The target is a GIY-YIG nuclease family protein from Bacteroidota. Its binding site combines an exposed loop, rich in aromatic residues, with neighbouring strands and helices.

Target sequence: MFFVYILFSEKFDKYYVGQTNDFTDRLKRHNDGYDGFTKPYRPWIKALVLEKQTRAEAMELERKLKNLSKQRLIAFISKYRVE

Starting design, a 94-residue minibinder: SVAELFALQAAGASQKEIVKALIKQNEKLEKKLKSPKNKKKHKKLLKKLKKGGMSFDELKKLMEEIVQVLASELLKDPEFHEFTDFNMQYFSDQ

In silico complex, binder last:
């Protein structure tokens, strides 16, 4: 399974979009400081996780979400967290 | 500017074009550093960036080091926040 995820840094009001096959492990790694870009903005919490059946679908959604403005990303999170 | 970086990415710019814009933005952010030690560290890393010839993964690692130096002083600077937003987007994990 392939997961597209959005993290939120409450302290810095910042969002991060990624893809993984193991979300629990990946969130832990971000908060442990293993990614140099997300490390300064720890701690991170889950804002949204979506499952995709194929890598191609996950990569396309990740790319789309990374290109959204912050306001549009927040709207996306609100729309899809119920589903 | 960081806006230029996002525009280049949206246009499908090559890694060489992205690196050229990263150099310009790094030069701008370096001027905001107050610590001589951090300025010296940043200058050394920027020389590596200007030398070129890096794989995408090597560039990612170099930019991670650069961000750590800049973050030590500029963590709350809005322009630095935009810079890290670009790097997070461009160097997606996995």
């Amino acid at each position: 399974m392939f997961f597209v995820y959005i993290l939120f840094s409450e302290k810095f009001d910042k969002y991060y979009v990624g893809q993984t096959n193991d979300f629990t492990d990946r969130l832990k790694r971000h908060n442990d400081g293993y990614d140099g870009f997300t490390k300064p903005y720890r701690p991170w919490i889950k804002a949204l996780v979506l499952e995709k059946q194929t890598r191609a679908e996950a990569m396309e959604l990740e790319r789309k979400l990374k290109n959204l403005s912050k306001q549009r990303l927040i709207a996306f999170i609100s729309k899809y967290r119920v589903e | 500017s960081v806006a230029e970086l996002f525009a280049l990415q949206a246009a499908g710019a090559s890694q060489k074009e992205i690196v050229k814009a990263l150099i310009k933005q790094n030069e701008k952010l370096e001027k905001k550093l107050k610590s001589p030690k951090n300025k010296k560290k940043h200058k050394k890393l920027l020389k590596k960036l200007k030398k070129g010839g890096m794989s995408f993964d090597e560039l990612k690692k170099l930019m991670e080091e650069i961000v750590q130096v800049l973050a030590s002083e500029l963590l709350k600077d809005p322009e630095f926040h935009e810079f890290t937003d670009f790097n997070m987007q461009y160097f997606s994990d996995q």

All structures and binding outcomes here are computed predictions, not measurements. Each candidate makes its changes to the binder that is the best design so far.

Do K60E, L75F and H81R raise affinity, lower it or leave it alone? Binder Lys60 rests against target Phe37, Leu75 against target Phe12, Pro40 and Tyr41, and His81 against target Phe12, Lys14 and Tyr41.

Prediction: They lower it sharply and are dropped. Glu60 only grazes target Phe37, Phe75 keeps only target Phe12, and Arg81 hydrogen-bonds to that residue's backbone. A rigid ring may fit leucine's niche poorly.

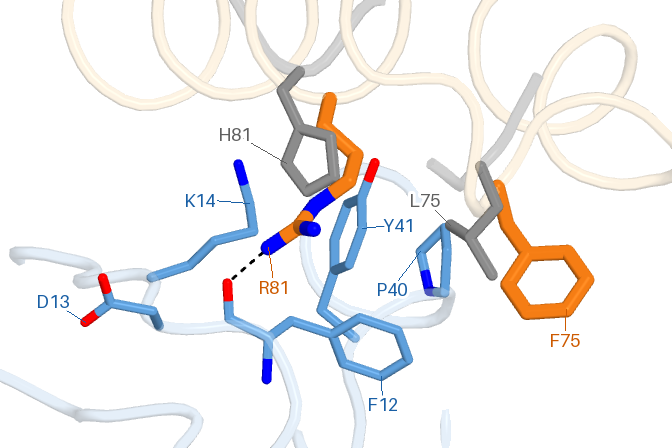
H81R and L75F, with old side chains gray and new ones orange, near target Phe12, Lys14, Pro40 and Tyr41 in blue. These views use one predicted model apiece and draw its polar contacts as dashes; the description keeps to bonds found in a majority of the models.

How would E64T and F91Y affect engagement? Binder Glu64 and Phe91 both touch target Phe37, and Glu64 hydrogen-bonds to the backbone of target Gly36.

Prediction: Engagement weakens greatly, so neither stays. The binder cannot be placed reliably, leaving no contacts to explain why.

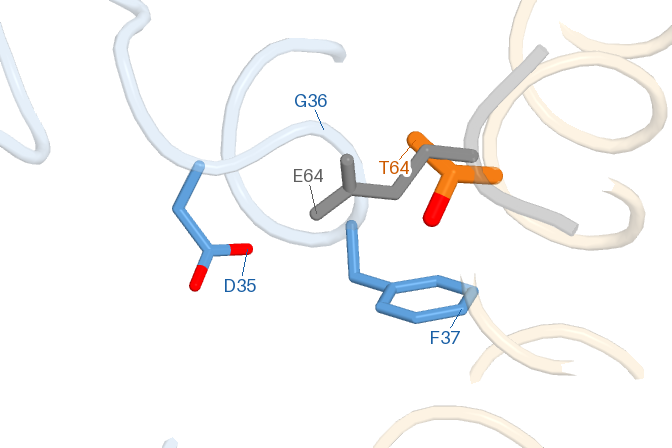
E64T near target Asp35, Gly36 and Phe37.

Would E82A and N87L make binding tighter or looser? In the binder's fifth helix, Glu82 has no lasting target contact, while Asn87 meets target Phe37.

Prediction: Tighter, and both carry forward. Leu87 still meets target Phe37, and Ala82 remains out of contact. Nonpolar leucine plausibly suits the ring better than an amide does, though neither change is tested alone.

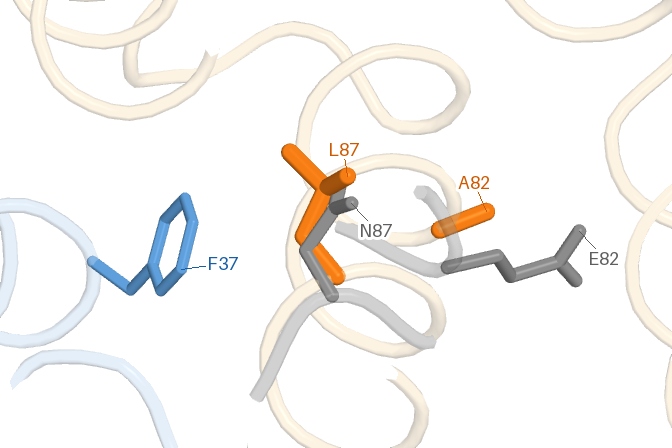
N87L and E82A, with target Phe37.

Should I expect Q68S, M88E and Q94N to boost binding? Binder Gln68 hydrogen-bonds to target Gly36, Gln94 is free, and Met88 lies among target Lys14, Tyr16, Phe37, Thr38 and Tyr41.

Prediction: No, expect a decline; the candidate is set aside. Glu88 retains only target Tyr16 and Phe37, Ser68 loses the bond, and Asn94 brushes target Gln19 and Arg55. A charge is probably costly among these aromatic rings.

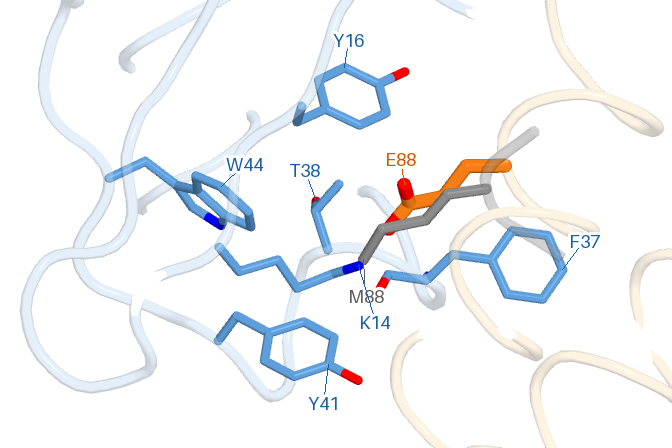
M88E among target Tyr16, Phe37 and Tyr41.

Are E4I, H81Q and Q89Y affinity-enhancing, affinity-reducing or neutral? Binder Glu4 has no stable contact, His81 touches target Phe12 and Tyr41 and bonds through its backbone to target Lys14, and Gln89 skims target Lys66 and Asn67.

Prediction: Affinity-enhancing, and all three are kept. Gln81 lies against target Lys14 and Tyr41, Tyr89 leans on target Lys66, and Ile4 stays free. Packing along the lysines' hydrocarbon stems may help, but no single change can be credited.

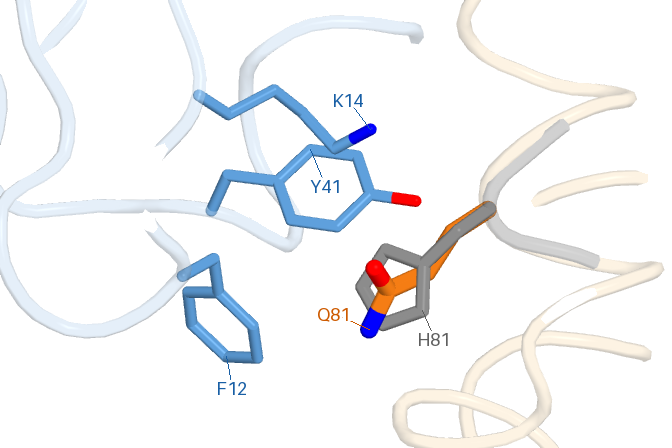
H81Q near target Phe12, Lys14 and Tyr41.

What do Q9K, P36K and Y89Q do to engagement? Binder Gln9 and Pro36 have no regular target partner, while Tyr89 touches target Lys66.

Prediction: They leave it about unchanged and are not adopted. Lys9 hydrogen-bonds to target Asn67. Target Lys66 still touches binder Gln89 and trades a bond with binder Ser92 for one with the backbone of binder Met88, so gains and losses may cancel.

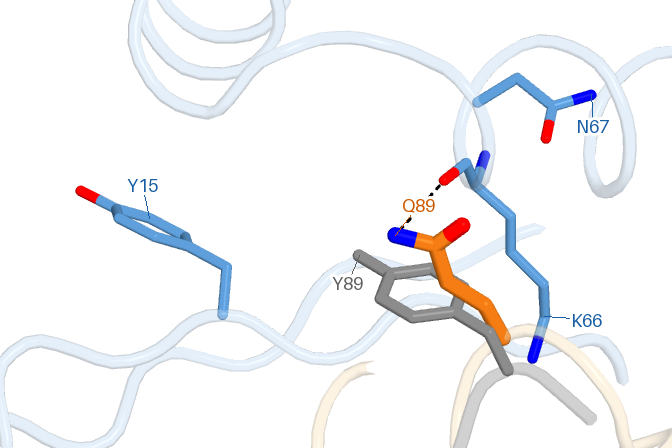
Y89Q near target Lys66 and Asn67.

Does the binder hold more tightly or more loosely with V67G, L75Y and Q94Y? Its Val67 touches target Phe37, Leu75 contacts target Phe12, Pro40 and Tyr41, and Gln94 grazes target Arg55.

Prediction: Far more loosely, so these are discarded. No dependable bound arrangement emerges. Glycine may destabilise the fourth helix and tyrosine may crowd leucine's niche, but both are conjecture.

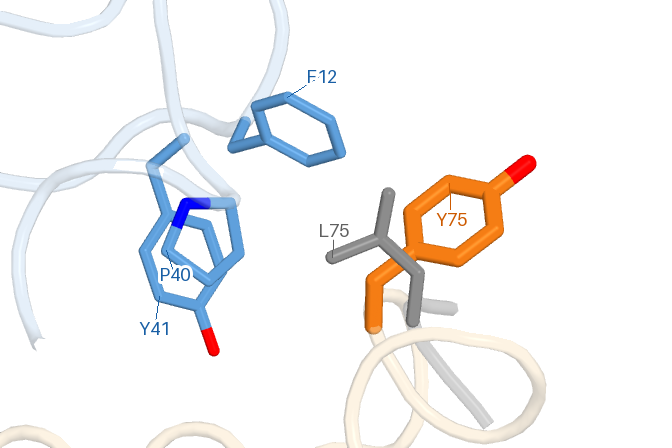
L75Y near target Phe12, Pro40 and Tyr41.

Is a boost likely from K60A, M63L and F91Q? All three original binder residues press against target Phe37.

Prediction: No, expect a steep decline; none is retained. Leu63 and Gln91 still meet that ring, but Ala60 hardly reaches it. Gln91 hydrogen-bonds to target Tyr16, while binder Glu64 loses its bond to target Gly36. Thinner nonpolar cover around the ring is a likely cost.

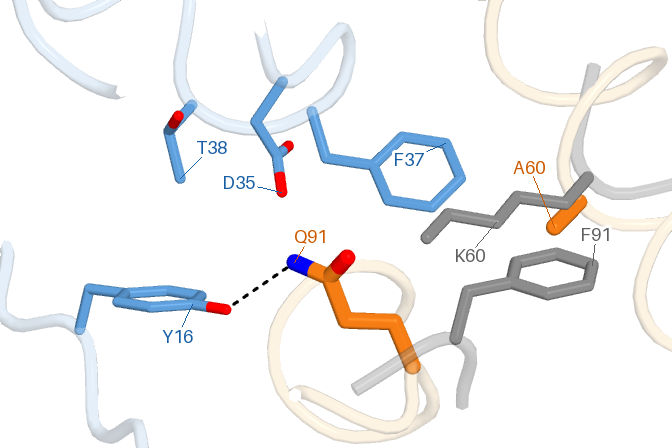
F91Q and K60A near target Tyr16 and Phe37.

How should L29F with Y89Q be classed for affinity? Binder Leu29, in the second helix, has no persistent target contact, and Tyr89 rests on target Lys66.

Prediction: Affinity-reducing, so the pair is dropped. Gln89 only skims target Lys66 and Asn67, and Phe29 stays off the interface. The larger residue might disturb the binder's own packing, but the contacts do not settle this.

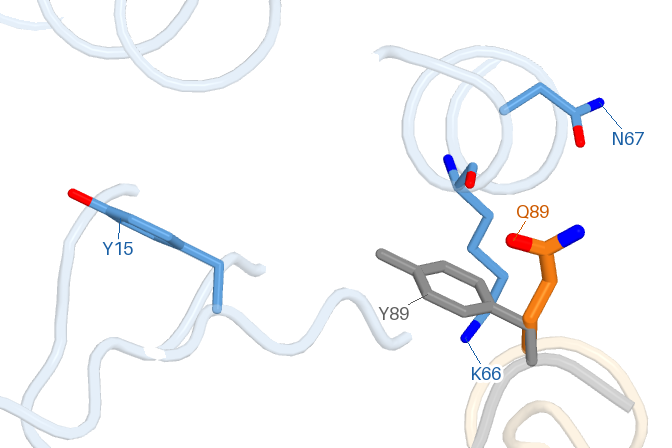
Y89Q beside target Tyr15, Lys66 and Asn67.

How does engagement respond to Q68H, S92Y and Q94E? Binder Gln68 hydrogen-bonds to target Gly36 and Ser92 to target Lys66, while Gln94 brushes target Arg55.

Prediction: It weakens greatly, and the candidate is rejected. Glu94 gains a salt bridge to target Arg26, but Tyr92 scarcely meets target Glu62 and Lys66, and neither His68 nor binder Glu64 bonds to target Gly36. The lost bonds may outweigh the new charge pair.

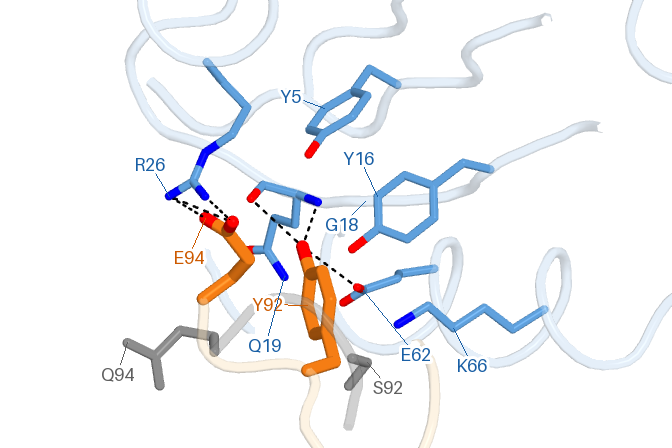
S92Y and Q94E near target Arg26, Glu62 and Lys66.

Is binding tighter or looser with I4A, M54L and Y89Q? Of these binder positions, only Tyr89 consistently meets the target, at Lys66.

Prediction: Neither; it is about the same, and the best design so far stands. Gln89 lightly touches target Lys66 and Asn67, and the other two stay free, suggesting the tyrosine ring is dispensable.

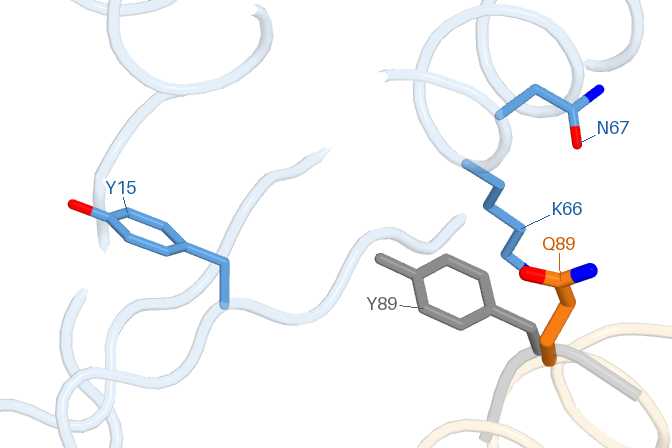
Y89Q with target Lys66 and Asn67.

Should K60V, F80L and T84M improve binding? Binder Lys60 lies on target Phe37, while Phe80 grazes target Tyr41 and Thr84 hydrogen-bonds to it.

Prediction: No, expect a large decline; none carries forward. Met84 touches both rings but lacks threonine's hydroxyl, Val60 hardly reaches target Phe37, and Leu80 remains peripheral. Losing the hydrogen bond and lysine's reach may both matter.

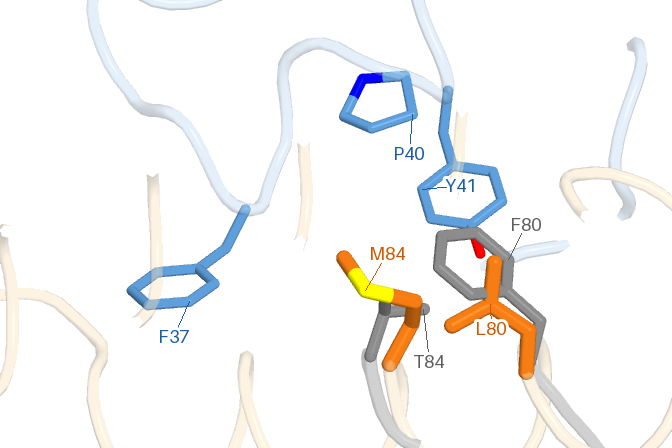
T84M and F80L near target Phe37 and Tyr41.

Do Q81M, T84M and M88L enhance, reduce or preserve affinity? All three binder positions touch target Tyr41; Gln81 also meets target Lys14, and Met88 target Tyr16 and Phe37.

Prediction: They reduce it greatly and are abandoned. Met81 and Leu88 lose target Tyr41, and Met84 touches it without a hydrogen bond. Binder Glu64 and Asp93 lose bonds too. A poorer fit around the tyrosine is a plausible cause.

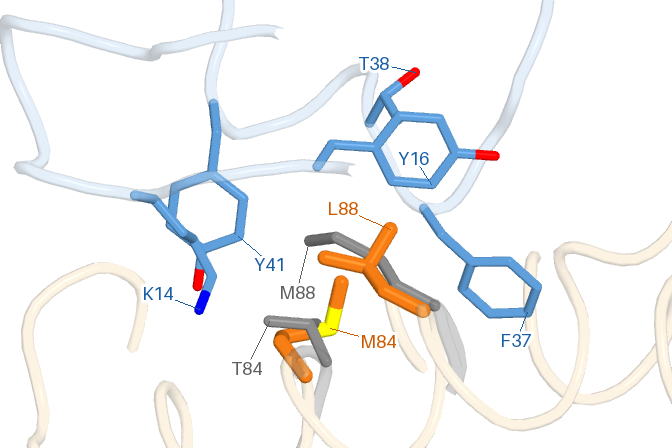
M88L and T84M near target Tyr16, Phe37 and Tyr41.

How would L75M, L87M and M88V alter engagement? Binder Leu75 contacts target Phe12, Pro40 and Tyr41, Leu87 meets target Phe37, and Met88 spans target Tyr16, Phe37 and Tyr41.

Prediction: It becomes far weaker, so they are left behind. Both new methionines keep the leucines' partners, but Val88 misses target Tyr41, which also loses its bond to binder Thr84. Valine is probably too short, and it is less favorable in helices.

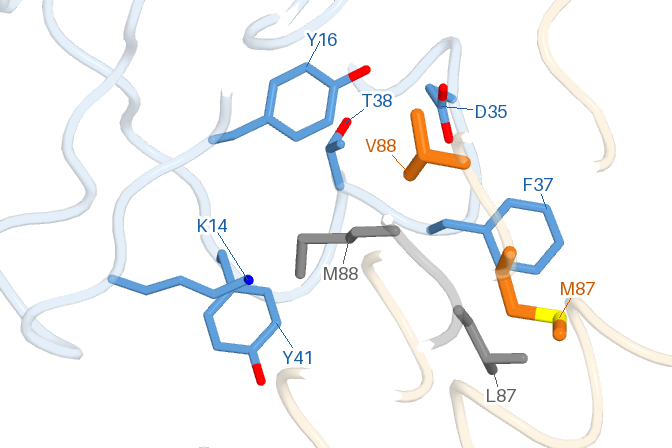
M88V and L87M near target Tyr16, Phe37 and Tyr41.

Would E64H, Q81Y and M88V tighten or loosen binding? Binder Glu64 bonds to target Gly36, Gln81 touches target Lys14 and Tyr41, and Met88 bridges target Tyr16, Phe37 and Tyr41.

Prediction: They loosen it greatly and are not kept. Without a trustworthy modelled complex the cause is unclear, although earlier candidates changing binder position 64 or 88 also fare poorly.

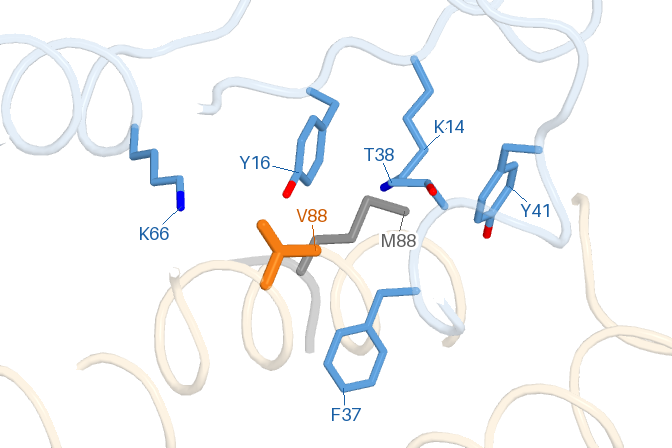
M88V among target Tyr16, Phe37 and Tyr41.

Should I expect a boost from Q9K, Q68D and Y89Q? Binder Gln9 is free, Gln68 bonds to the backbone of target Gly36, and Tyr89 leans on target Lys66.

Prediction: Yes, a boost is likely, and all three are kept. Lys9 hydrogen-bonds to target Asn67, Asp68 grazes target Lys39, and Gln89 stays against target Lys66. Binder Met88 and Asp93 gain backbone bonds to target Lys66 and Glu62, respectively. Because Q9K and Y89Q are neutral alongside P36K, Asp68 may be contributing, perhaps through attraction to target Lys39, though the absence of P36K could also matter.

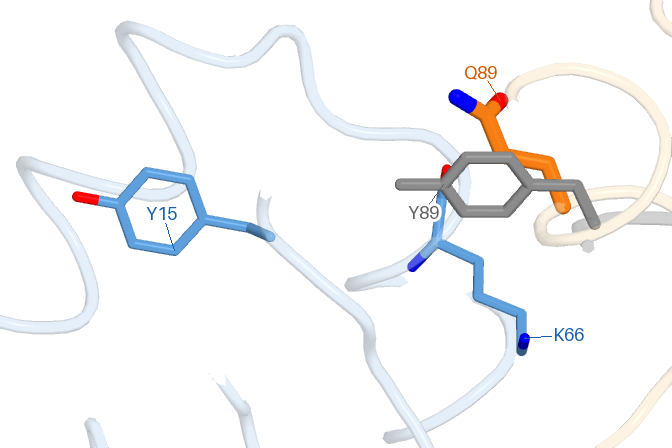
Y89Q near target Tyr15 and Lys66.

This last candidate is the best overall. It carries E4I, Q9K, Q68D, H81Q, E82A and N87L, has a confidently modelled interface, and is predicted to bind far better than the start.

Final sequence: SVAILFALKAAGASQKEIVKALIKQNEKLEKKLKSPKNKKKHKKLLKKLKKGGMSFDELKKLMEEIVDVLASELLKDPEFQAFTDFLMQYFSDQ

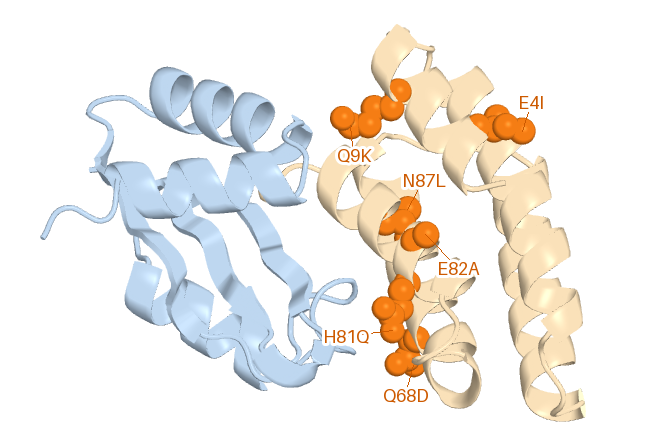
The final complex, with the target pale blue, the binder pale orange and side chains that differ from the start as orange spheres.

What does this target want from a binder? The predictions favor a nonpolar surround for target Phe37, built from binder Met63, Val67, Leu87, Phe91 and the long stem of Lys60. They favor flexible methionine at binder position 88 to span target Tyr16, Phe37 and Tyr41, and leucine at 75 to fit against target Phe12, Pro40 and Tyr41. Polar anchors complete the interface: binder Glu64 to target Gly36, binder Thr84 to target Tyr41, and binder Asp85 and Asp93 to target Lys14 and Arg26, respectively. Binder position 89 accepts glutamine or tyrosine, and 68 can give up its hydrogen bond when it is aspartate.

Since changes come in groups, individual blame is uncertain. Still, the predictions disfavor binders with shorter side chains at 60, glycine at 67, aromatics at 75, charged or branched residues at 88, bulk at 92, or replacements for Glu64, Thr84 and Phe91.